Redesigning a nanobody loop against a FadR/GntR transcriptional regulator

The surface this nanobody covers is mostly greasy, with acidic spots. One target helix offers small and oily side chains plus a glutamate, a second ends in a glutamate and a tyrosine, and nearby loops add a phenylalanine and a proline. The target is a FadR/GntR family transcriptional regulator from Pseudomonadota, and the chain shown may be one domain of it. Regulators of this family bind DNA through a winged helix-turn-helix domain.

Target sequence: NRGSLSDTVYEALHELITTGAFAENSRLPSENDLALEYKVSRPVLRQALSRLRNEGLVESRQGSGSFVSRRATGSISFG
Starting nanobody sequence: QVQLVESGGGLVQAGGSLRLSCAASGRTSRINDMAWFRQAPGKEREFVAAVEKSGNTEYADSVKGRFTISRDNAKNTVFLQMNSLKPEDTAVYYCAAGPGFLSLRNGMFYAYWGQGTQVTVSS

The predicted pose of the binder on its target:
């Protein structure tokens, strides 16, 4: 496998978000559910989610959980 | 950036066999899980079988003992050997691929999908 376990989780979620498998503005599974699905500790998962939030791909909505950002699945154009 | 192309579908009599293939091309380094799903007319798409890069497999109960999934990691190709086919197996079969580390049965965790290949089992 690759380096850190958090990097592995980050790249898997990043791929699902940017390909549109997790739709824009949709609710992500809970942190508990994601940690169970990835078979990782919650701190490892939170580190991956923090990277996604810092990049603007995921946003937290207080009391409602984490969501795919409205810009996450659109094409990223430079030009 | 990954393309999946299915082949091997067709018409077969009940009790017969077919072998499906699905080749992945493009940025395949991020593929860990490959799977087959199927959809019959008027029904929801359902899980059939999956295989991890490690070789670990999972099957829907309805196909256990009759279908065998396998993969060639070097060629990024997944196969589905379907034996003892029944009319109920008639469907469009879709190849799917994903980053892994998530439930193999849940289609939402697969980032890439093929266009499907028709399997028709006549009685």
């Amino acid at each position: 496998n690759r380096g850190s376990l958090s990097d592995t989780v980050y790249e898997a979620l990043h791929e699902l978000i940017t390909t549109g498998a997790f739709a824009e503005n949709s609710r992500l599974p809970s942190e508990n559910d994601l940690a169970l699905e990835y078979k990782v500790s919650r701190p490892v998962l939170r580190q991956a989610l923090s990277r996604l939030r810092n990049e603007g791909l995921v946003e937290s909505r207080q009391g409602s959980g984490s969501f795919v950002s409205r810009r996450a699945t659109g094409s990223i154009s430079f030009g | 950036q990954v393309q999946l192309v299915e082949s091997g579908g067709g018409l077969v009599q009940a009790g017969g066999s077919l072998r499906l293939s699905c080749a992945a091309s493009g940025r395949t380094s991020r593929i860990n899980d490959m799977a087959w799903f199927r959809q019959a007319p008027g029904k929801e798409r359902e899980f059939v079988a999956a295989v991890e890069k490690s070789g670990n497999t999972e099957y829907a109960d309805s196909v256990k003992g009759r279908f065998t999934i396998s993969r060639d990691n070097a060629k990024n190709t997944v196969f589905l050997q379907m034996n003892s086919l029944k009319p109920e197996d008639t469907a469009v079969y879709y190849c799917a691929a994903g980053p892994g580390f998530l439930s193999l049965r849940n289609g939402m965790f697969y980032a890439y999908w093929g266009q499907g290949t028709q399997v028709t089992v006549s009685s």

Residues are numbered straight along each chain, not by an antibody scheme. On the target, the first helix contributes Thr8, Ala12, Glu15, Leu16 and Thr19, the second Leu34, Glu37 and Tyr38, and the loops Phe22, Pro29 and Lys39. All structures and outcomes here are computed, not measured: a structure prediction model scored each interface, and each effect on binding is read from that score. Each round changes the best design so far.

1. What does Pro99Ala + Phe109Gly do to binding? Both positions are in CDR3, the binder's long third loop.
Result: It is predicted to weaken binding, so the starting design stays. Neither design has a confidently placed interface, so contacts can't explain the drop. Both replacements do remove side-chain bulk, which may leave the loop less to bury.

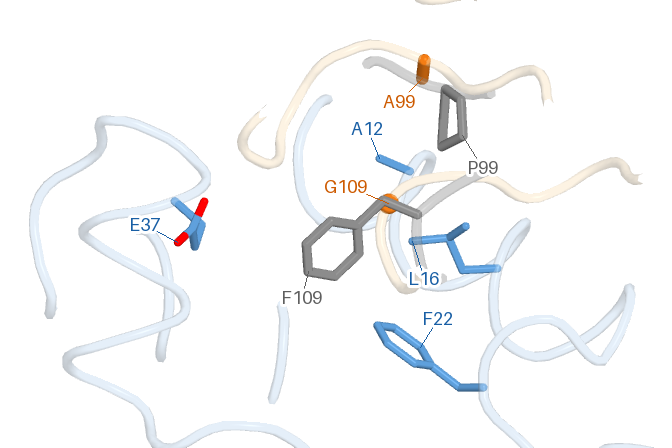
Pro99Ala + Phe109Gly, with the old side chains in gray, the new ones in orange and target residues Ala12, Leu16, Phe22 and Glu37 in blue. Here and below, any dashes link polar atoms that lie close in one sampled model; the text goes by what most predictions agree on, which may be fewer bonds.

2. What happens to affinity for the target when Arg30Lys + Ser103Ala + Ala111Phe is introduced into the binder? Position 30 is in CDR1; the other two are in CDR3.
Result: Affinity is predicted to fall, and the starting design stays. The pose is again uncertain before and after, so the contacts give no reason, and the three replacements can't be told apart.

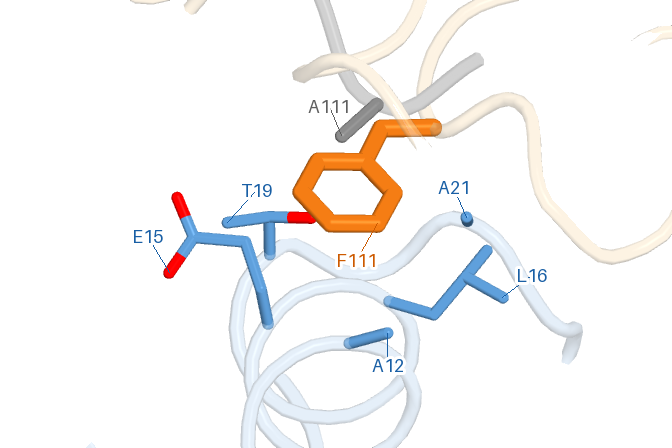
Ala111Phe beside target residues Ala12, Glu15, Leu16, Thr19 and Ala21.

3. Give me a call on Phe101Ile + Leu102Pro + Phe109Tyr, all in CDR3: keep, cut, or indifferent?
Result: Keep; binding is predicted to improve by a large margin, and this becomes the best design so far. The interface now resolves. The binder's Ile101 rests against target Tyr38, Pro102 against Tyr38 and Lys39, and Tyr109 against Phe22, Leu34, Glu37 and Tyr38. Tyr109 may suit this mixed patch because it is both aromatic and polar, though the round can't say which replacement matters most.

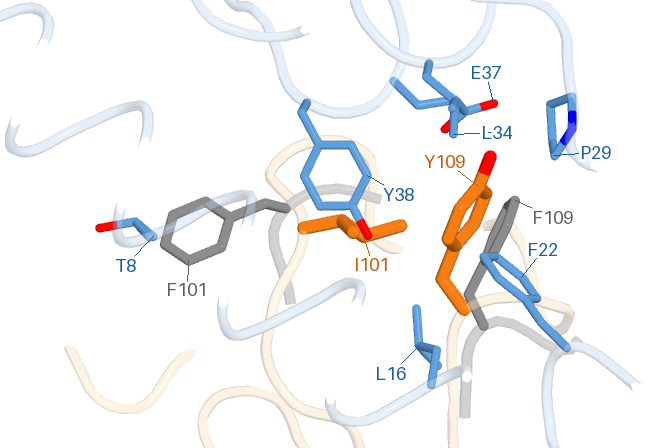
Phe101Ile + Phe109Tyr beside target residues Phe22, Leu34, Glu37 and Tyr38.

4. Is Arg30Lys + Gly100Tyr likely to be harmful to binding?
Result: No, likely beneficial; the model predicts a plain gain, and both replacements carry forward. In CDR1, Lys30 keeps Arg30's packing and salt bridge with target Glu15. In CDR3, Gly100 had only slight contact with Ala12 and Tyr38, while Tyr100 packs on Thr8 and Tyr38 and its side chain hydrogen-bonds to the backbone of Tyr38. The likely reason is that tyrosine brings a large aromatic side chain where glycine has none. Nearby, Ala111 gains contacts with Glu15, Leu16 and Thr19, while Pro99, Ile101 and Pro102 each lose one.

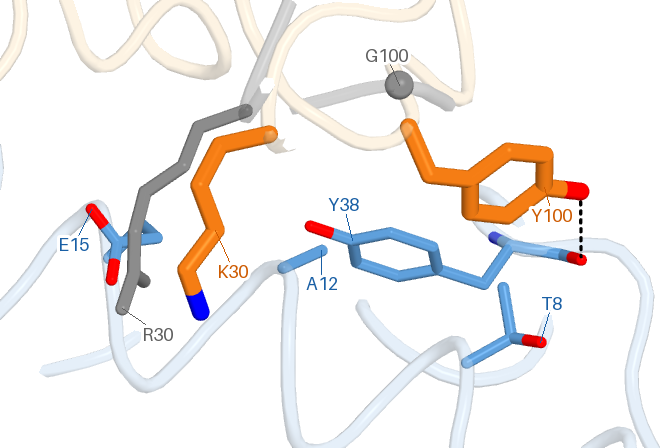
Arg30Lys + Gly100Tyr beside target residues Thr8, Ala12, Glu15 and Tyr38.

5. What does Pro99Ile + Tyr109Trp + Tyr112Met, all in CDR3, do to binding?
Result: It is predicted to weaken binding severely, and the best design so far stands. Before, Pro99 sat on target Ala12 and Glu15, Tyr109 on Phe22, Glu37 and Tyr38, and Tyr112 on Glu15 and Thr19 with a hydrogen bond to Glu15. Afterwards no interface is confidently placed. Methionine can't replace tyrosine's hydroxyl, which may contribute, but the three changes came together.

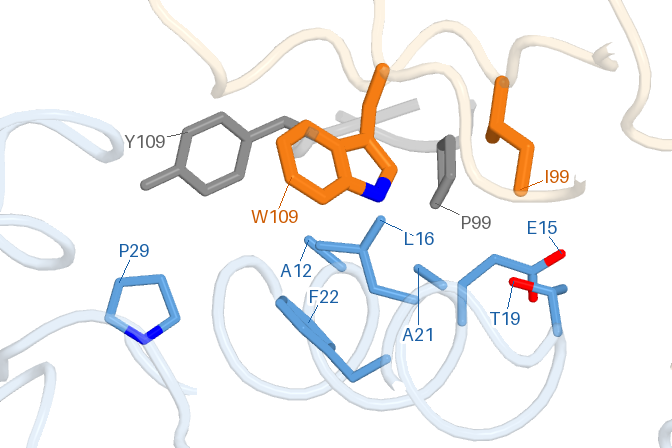
Pro99Ile + Tyr109Trp beside target residues Ala12, Glu15, Leu16 and Phe22.

6. What happens to affinity for the target when Tyr109Val + Tyr110Ala is introduced into the binder?
Result: Affinity is predicted to fall steeply, and the replacements are dropped. Tyr109 had been packing on target Phe22, Glu37 and Tyr38, while its CDR3 neighbor Tyr110 made only slight contact with Leu16 and Ala21. The new pose is uncertain. Losing two aromatic rings is a plausible cause, but their shares can't be separated.

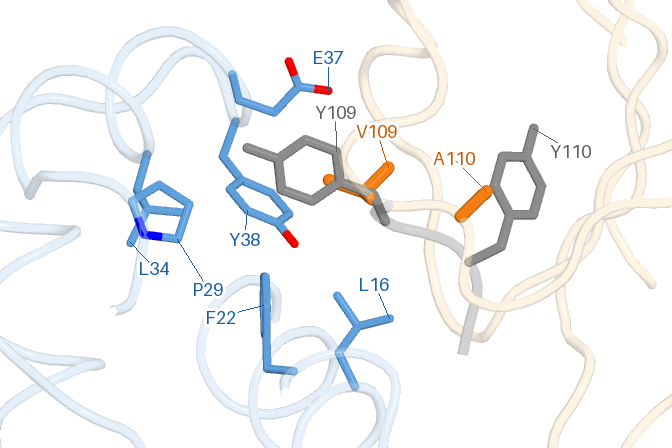
Tyr109Val + Tyr110Ala beside target residues Leu16, Phe22, Leu34, Glu37 and Tyr38.

7. Give me a call on Lys30Ile + Pro102Gly + Leu104Pro: keep, cut, or indifferent?
Result: Indifferent; binding is predicted to stay about flat, so the best design so far is unchanged. Ile30 still packs on target Glu15 but, being uncharged, loses the salt bridge. Pro102 had packed on Glu37 and Tyr38; Gly102 instead makes a backbone hydrogen bond to Lys39. Position 104 has no steady target contact either way. Ser103 gains hydrogen bonds with Glu37 and Tyr109 gains Leu34, while Met108 loses Pro29 and Ala111 its bond to Thr19. Gains and losses may simply offset.

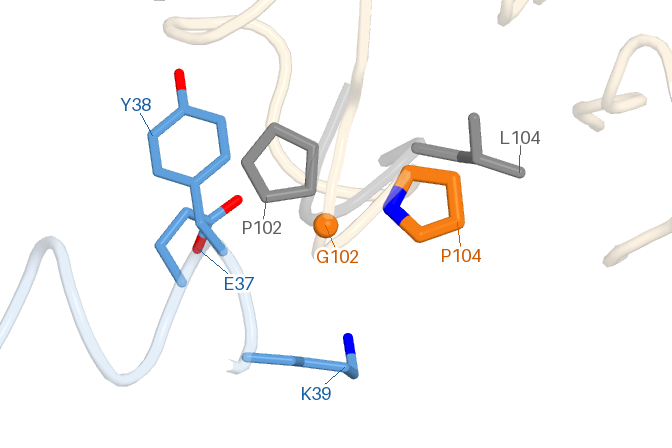
Pro102Gly + Leu104Pro beside target residues Glu37, Tyr38 and Lys39.

8. Is Asp33Asn + Glu58Asp + Ser103Ala likely to be harmful to binding? These sit in CDR1, CDR2 and CDR3 respectively.
Result: No, likely beneficial; a plain gain is predicted, and all three carry forward. Positions 33 and 58 have no steady target contact before or after. Ser103 had only brushed target Glu37, while Ala103 packs on it and pairs with it backbone to backbone. Pro99 and Ile101 also gain contacts, though Lys30 loses its salt bridge, Tyr100 its packing on Tyr38 and Pro102 its packing on Glu37. The small, nonpolar alanine may fit more closely, but the round doesn't isolate it.

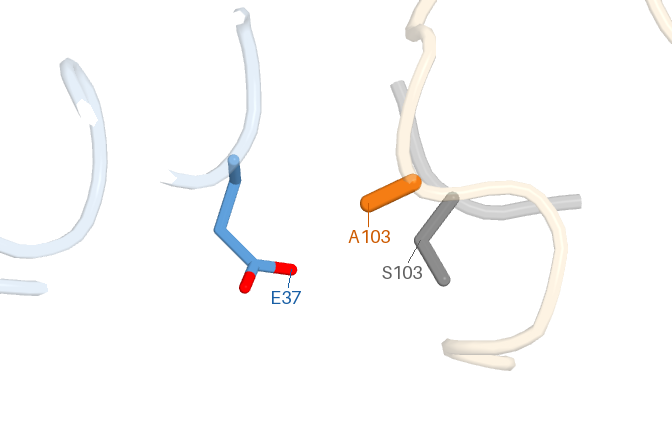
Ser103Ala beside target residue Glu37.

9. What does Pro102Leu, in CDR3, do to binding?
Result: It is predicted to strengthen binding plainly, and it is carried forward. Leu102 packs on the same target residues as Pro102 did, Tyr38 and Lys39, so the visible change is elsewhere. Tyr100 gains packing on Val9 and Ala12 and a side-chain hydrogen bond to the backbone of Tyr38, while Ile101 and Ala103 give up packing on the second helix. Leucine's larger, more flexible side chain may let the loop settle this way.

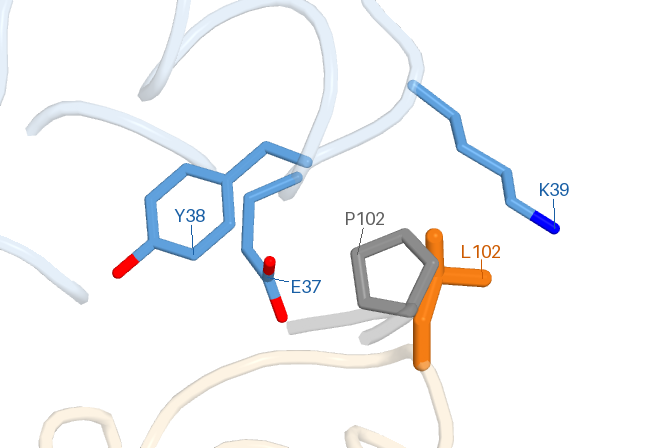
Pro102Leu beside target residues Glu37, Tyr38 and Lys39.

10. What happens to affinity for the target when Tyr100Gly + Leu104Pro is introduced into the binder?
Result: Affinity is predicted to fall steeply, so both are dropped. Tyr100 had packed on target Thr8, Val9, Ala12 and Tyr38 and bonded to Tyr38's backbone; Gly100 only grazes Ala12. Leu104, now on Glu37 and Tyr38, becomes a proline that touches Glu37 alone. Lys30 regains its salt bridge with Glu15, evidently without making up the loss. The missing aromatic side chain is a likely factor, but this pair doesn't isolate it.

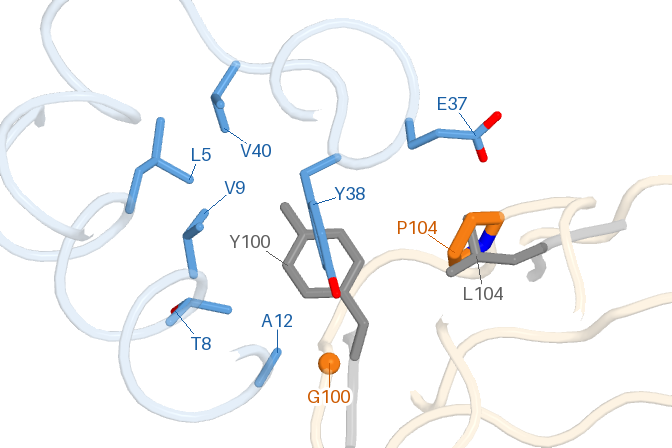
Tyr100Gly + Leu104Pro beside target residues Thr8, Val9, Ala12, Glu37 and Tyr38.

11. Give me a call on Tyr112Phe, near the end of CDR3: keep, cut, or indifferent?
Result: Cut; binding is predicted to worsen by a large margin. Tyr112 hydrogen-bonds to target Glu15 and packs on Glu15 and Thr19. Phenylalanine keeps the ring but lacks the hydroxyl, and the pose becomes uncertain. As this is a single replacement, losing that polar group is the likeliest reason.

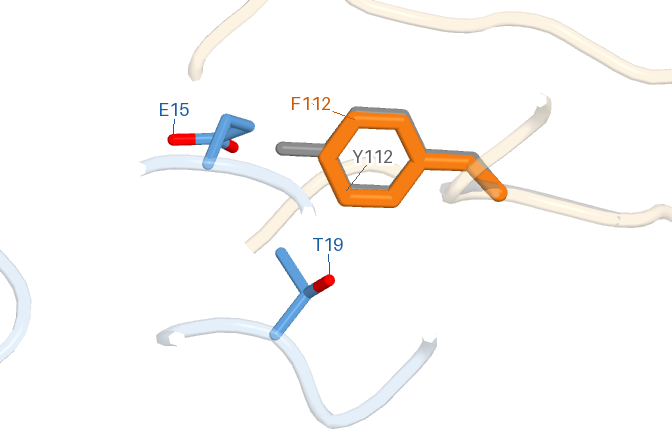
Tyr112Phe, laid onto the earlier design's pose, beside target residues Glu15 and Thr19.

12. Is Met108Gln, in CDR3, likely to be harmful to binding?
Result: Yes, likely harmful, with a large predicted loss; Met108 stays. It packs on target Phe22 and Pro29, whereas Gln108 makes only slight contact there and with Leu16 and Ala21. A polar side chain probably suits this oily patch poorly. Tyr100 also loses its contacts with Val9 and Ala12 and its hydrogen bond, while Ile101 and Ala103 regain packing on the second helix.

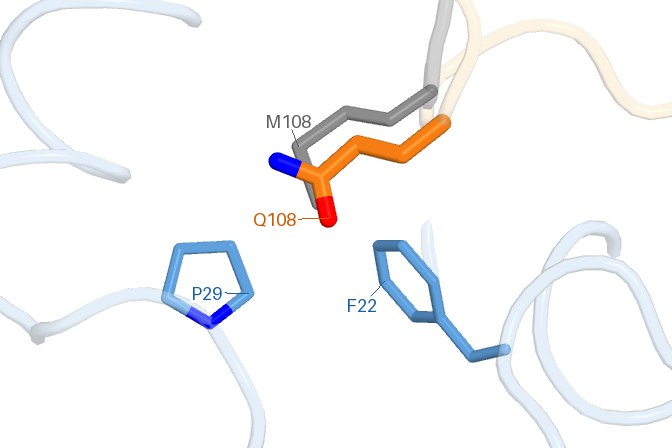
Met108Gln beside target residues Phe22 and Pro29.

13. What does Arg27Ala + Ala111Met + Tyr112Met do to binding?
Result: It is predicted to weaken binding severely, and nothing is carried forward. Arg27, in CDR1, had no steady target contact. In CDR3, Ala111 packed on target Thr19, and Tyr112 held Glu15 and Thr19. No contact is confidently placed afterwards. Methionine at 112 lacks the hydroxyl that bonded to Glu15, a probable part of the loss, with the other two changes unresolved.

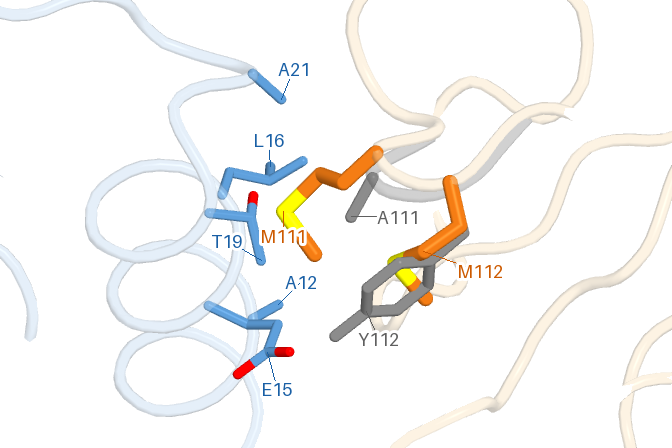
Ala111Met + Tyr112Met, laid onto the earlier design's pose, beside target residues Ala12, Glu15, Leu16 and Thr19.

14. What happens to affinity for the target when Asn106Arg + Tyr110Gly, both in CDR3, is introduced into the binder?
Result: Affinity is predicted to fall steeply, and both are dropped. The old contacts don't explain so large a loss: Asn106 only grazed target Glu37, and Tyr110 only grazed Leu16 and Ala21. The new pose is uncertain. Glycine's flexibility may unsettle the loop, but that is a guess.

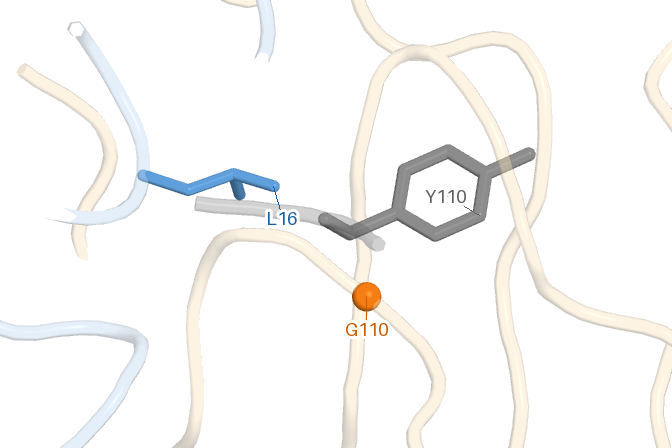
Tyr110Gly beside target residue Leu16.

15. Give me a call on Arg27Gln + Leu104Ser + Ala111Tyr: keep, cut, or indifferent?
Result: Cut; binding is predicted to worsen by a large margin. Leu104 had packed on target Glu37 and Tyr38, and Ala111 on Thr19, while Arg27 had no steady contact. No confident interface remains. Serine is smaller and more polar than leucine, and tyrosine far bulkier than alanine; either could hurt, and the round can't say which does.

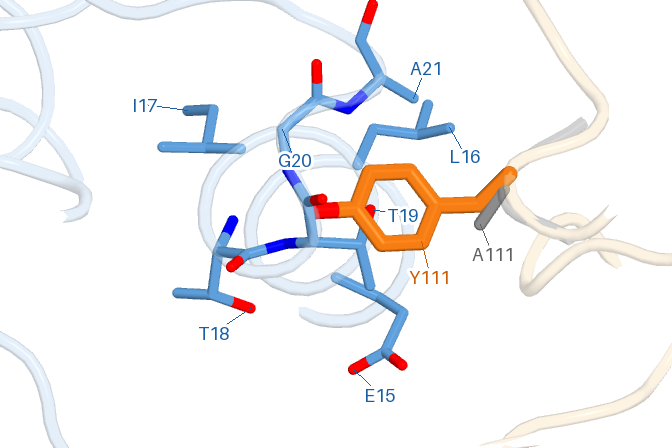
Ala111Tyr, laid onto the earlier design's pose, beside target residues Glu15, Leu16, Thr19 and Ala21.

16. Is Tyr100Gly, on its own, likely to be harmful to binding?
Result: Yes, likely harmful, with a large predicted loss; Tyr100 stays. Its packing on target Thr8, Val9, Ala12 and Tyr38 shrinks to slight contact with Ala12 and Tyr38, and its side-chain hydrogen bond goes. Leu104 also loses Tyr38, though Lys30 regains its salt bridge with Glu15. Glycine has no side chain to fill the space, the simplest explanation.

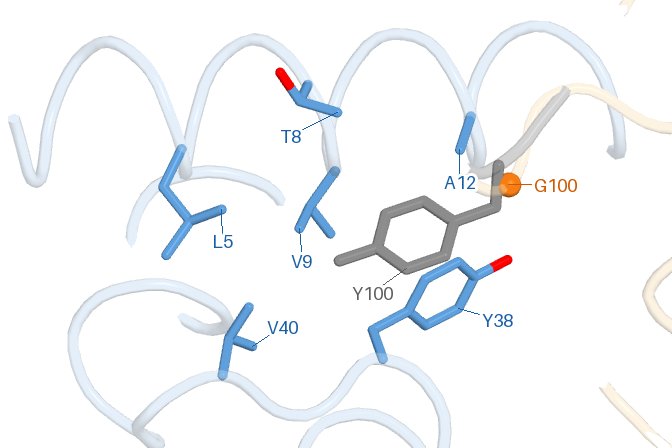
Tyr100Gly beside target residues Thr8, Val9, Ala12 and Tyr38.

The best design overall is the one reached with Pro102Leu in round 9, predicted to bind far better than the starting nanobody.

Final nanobody sequence: QVQLVESGGGLVQAGGSLRLSCAASGRTSKINNMAWFRQAPGKEREFVAAVEKSGNTDYADSVKGRFTISRDNAKNTVFLQMNSLKPEDTAVYYCAAGPYILALRNGMYYAYWGQGTQVTVSS

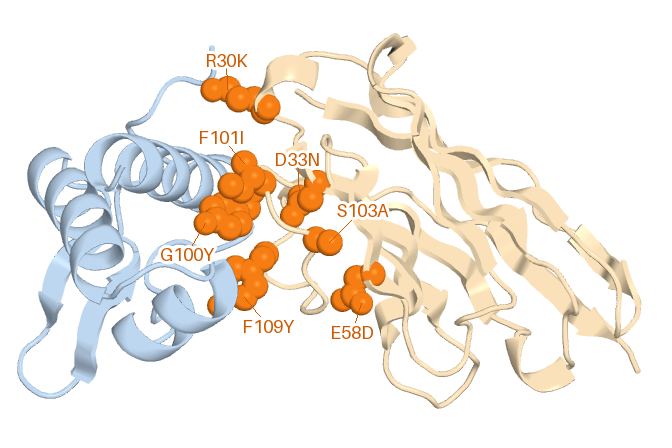
The whole final complex, with the target in pale blue, the binder in pale orange and the side chains that differ from the start as orange spheres.

What does this target want from a binder? The predictions favor a CDR3 that does most of the work. The clearest lessons come from single replacements. Position 100 wants a large aromatic with a polar tip: tyrosine reaches the first helix and Tyr38, and glycine is costly. Position 112 wants tyrosine with its hydroxyl, beside Glu15. Position 108 wants an oily side chain such as methionine against Phe22 and Pro29, not glutamine. Position 102 does better with leucine than proline, against Tyr38 and Lys39.

Other lessons are softer, because the changes came in groups. Tyrosine looks right at 109, where glycine, tryptophan and valine all appear in losing rounds. A small alanine looks safest at 111, beside Thr19, since phenylalanine, methionine and tyrosine each coincide with a loss. Leucine at 104 seems worth keeping once it packs on Glu37 and Tyr38, and proline at 99 and tyrosine at 110 are best left alone. At position 30, lysine can pair with Glu15, but that salt bridge looks optional: it is absent from the best design and present in two much weaker variants. Above all, avoid trimming the loop's aromatics or putting polar groups against the oily patch.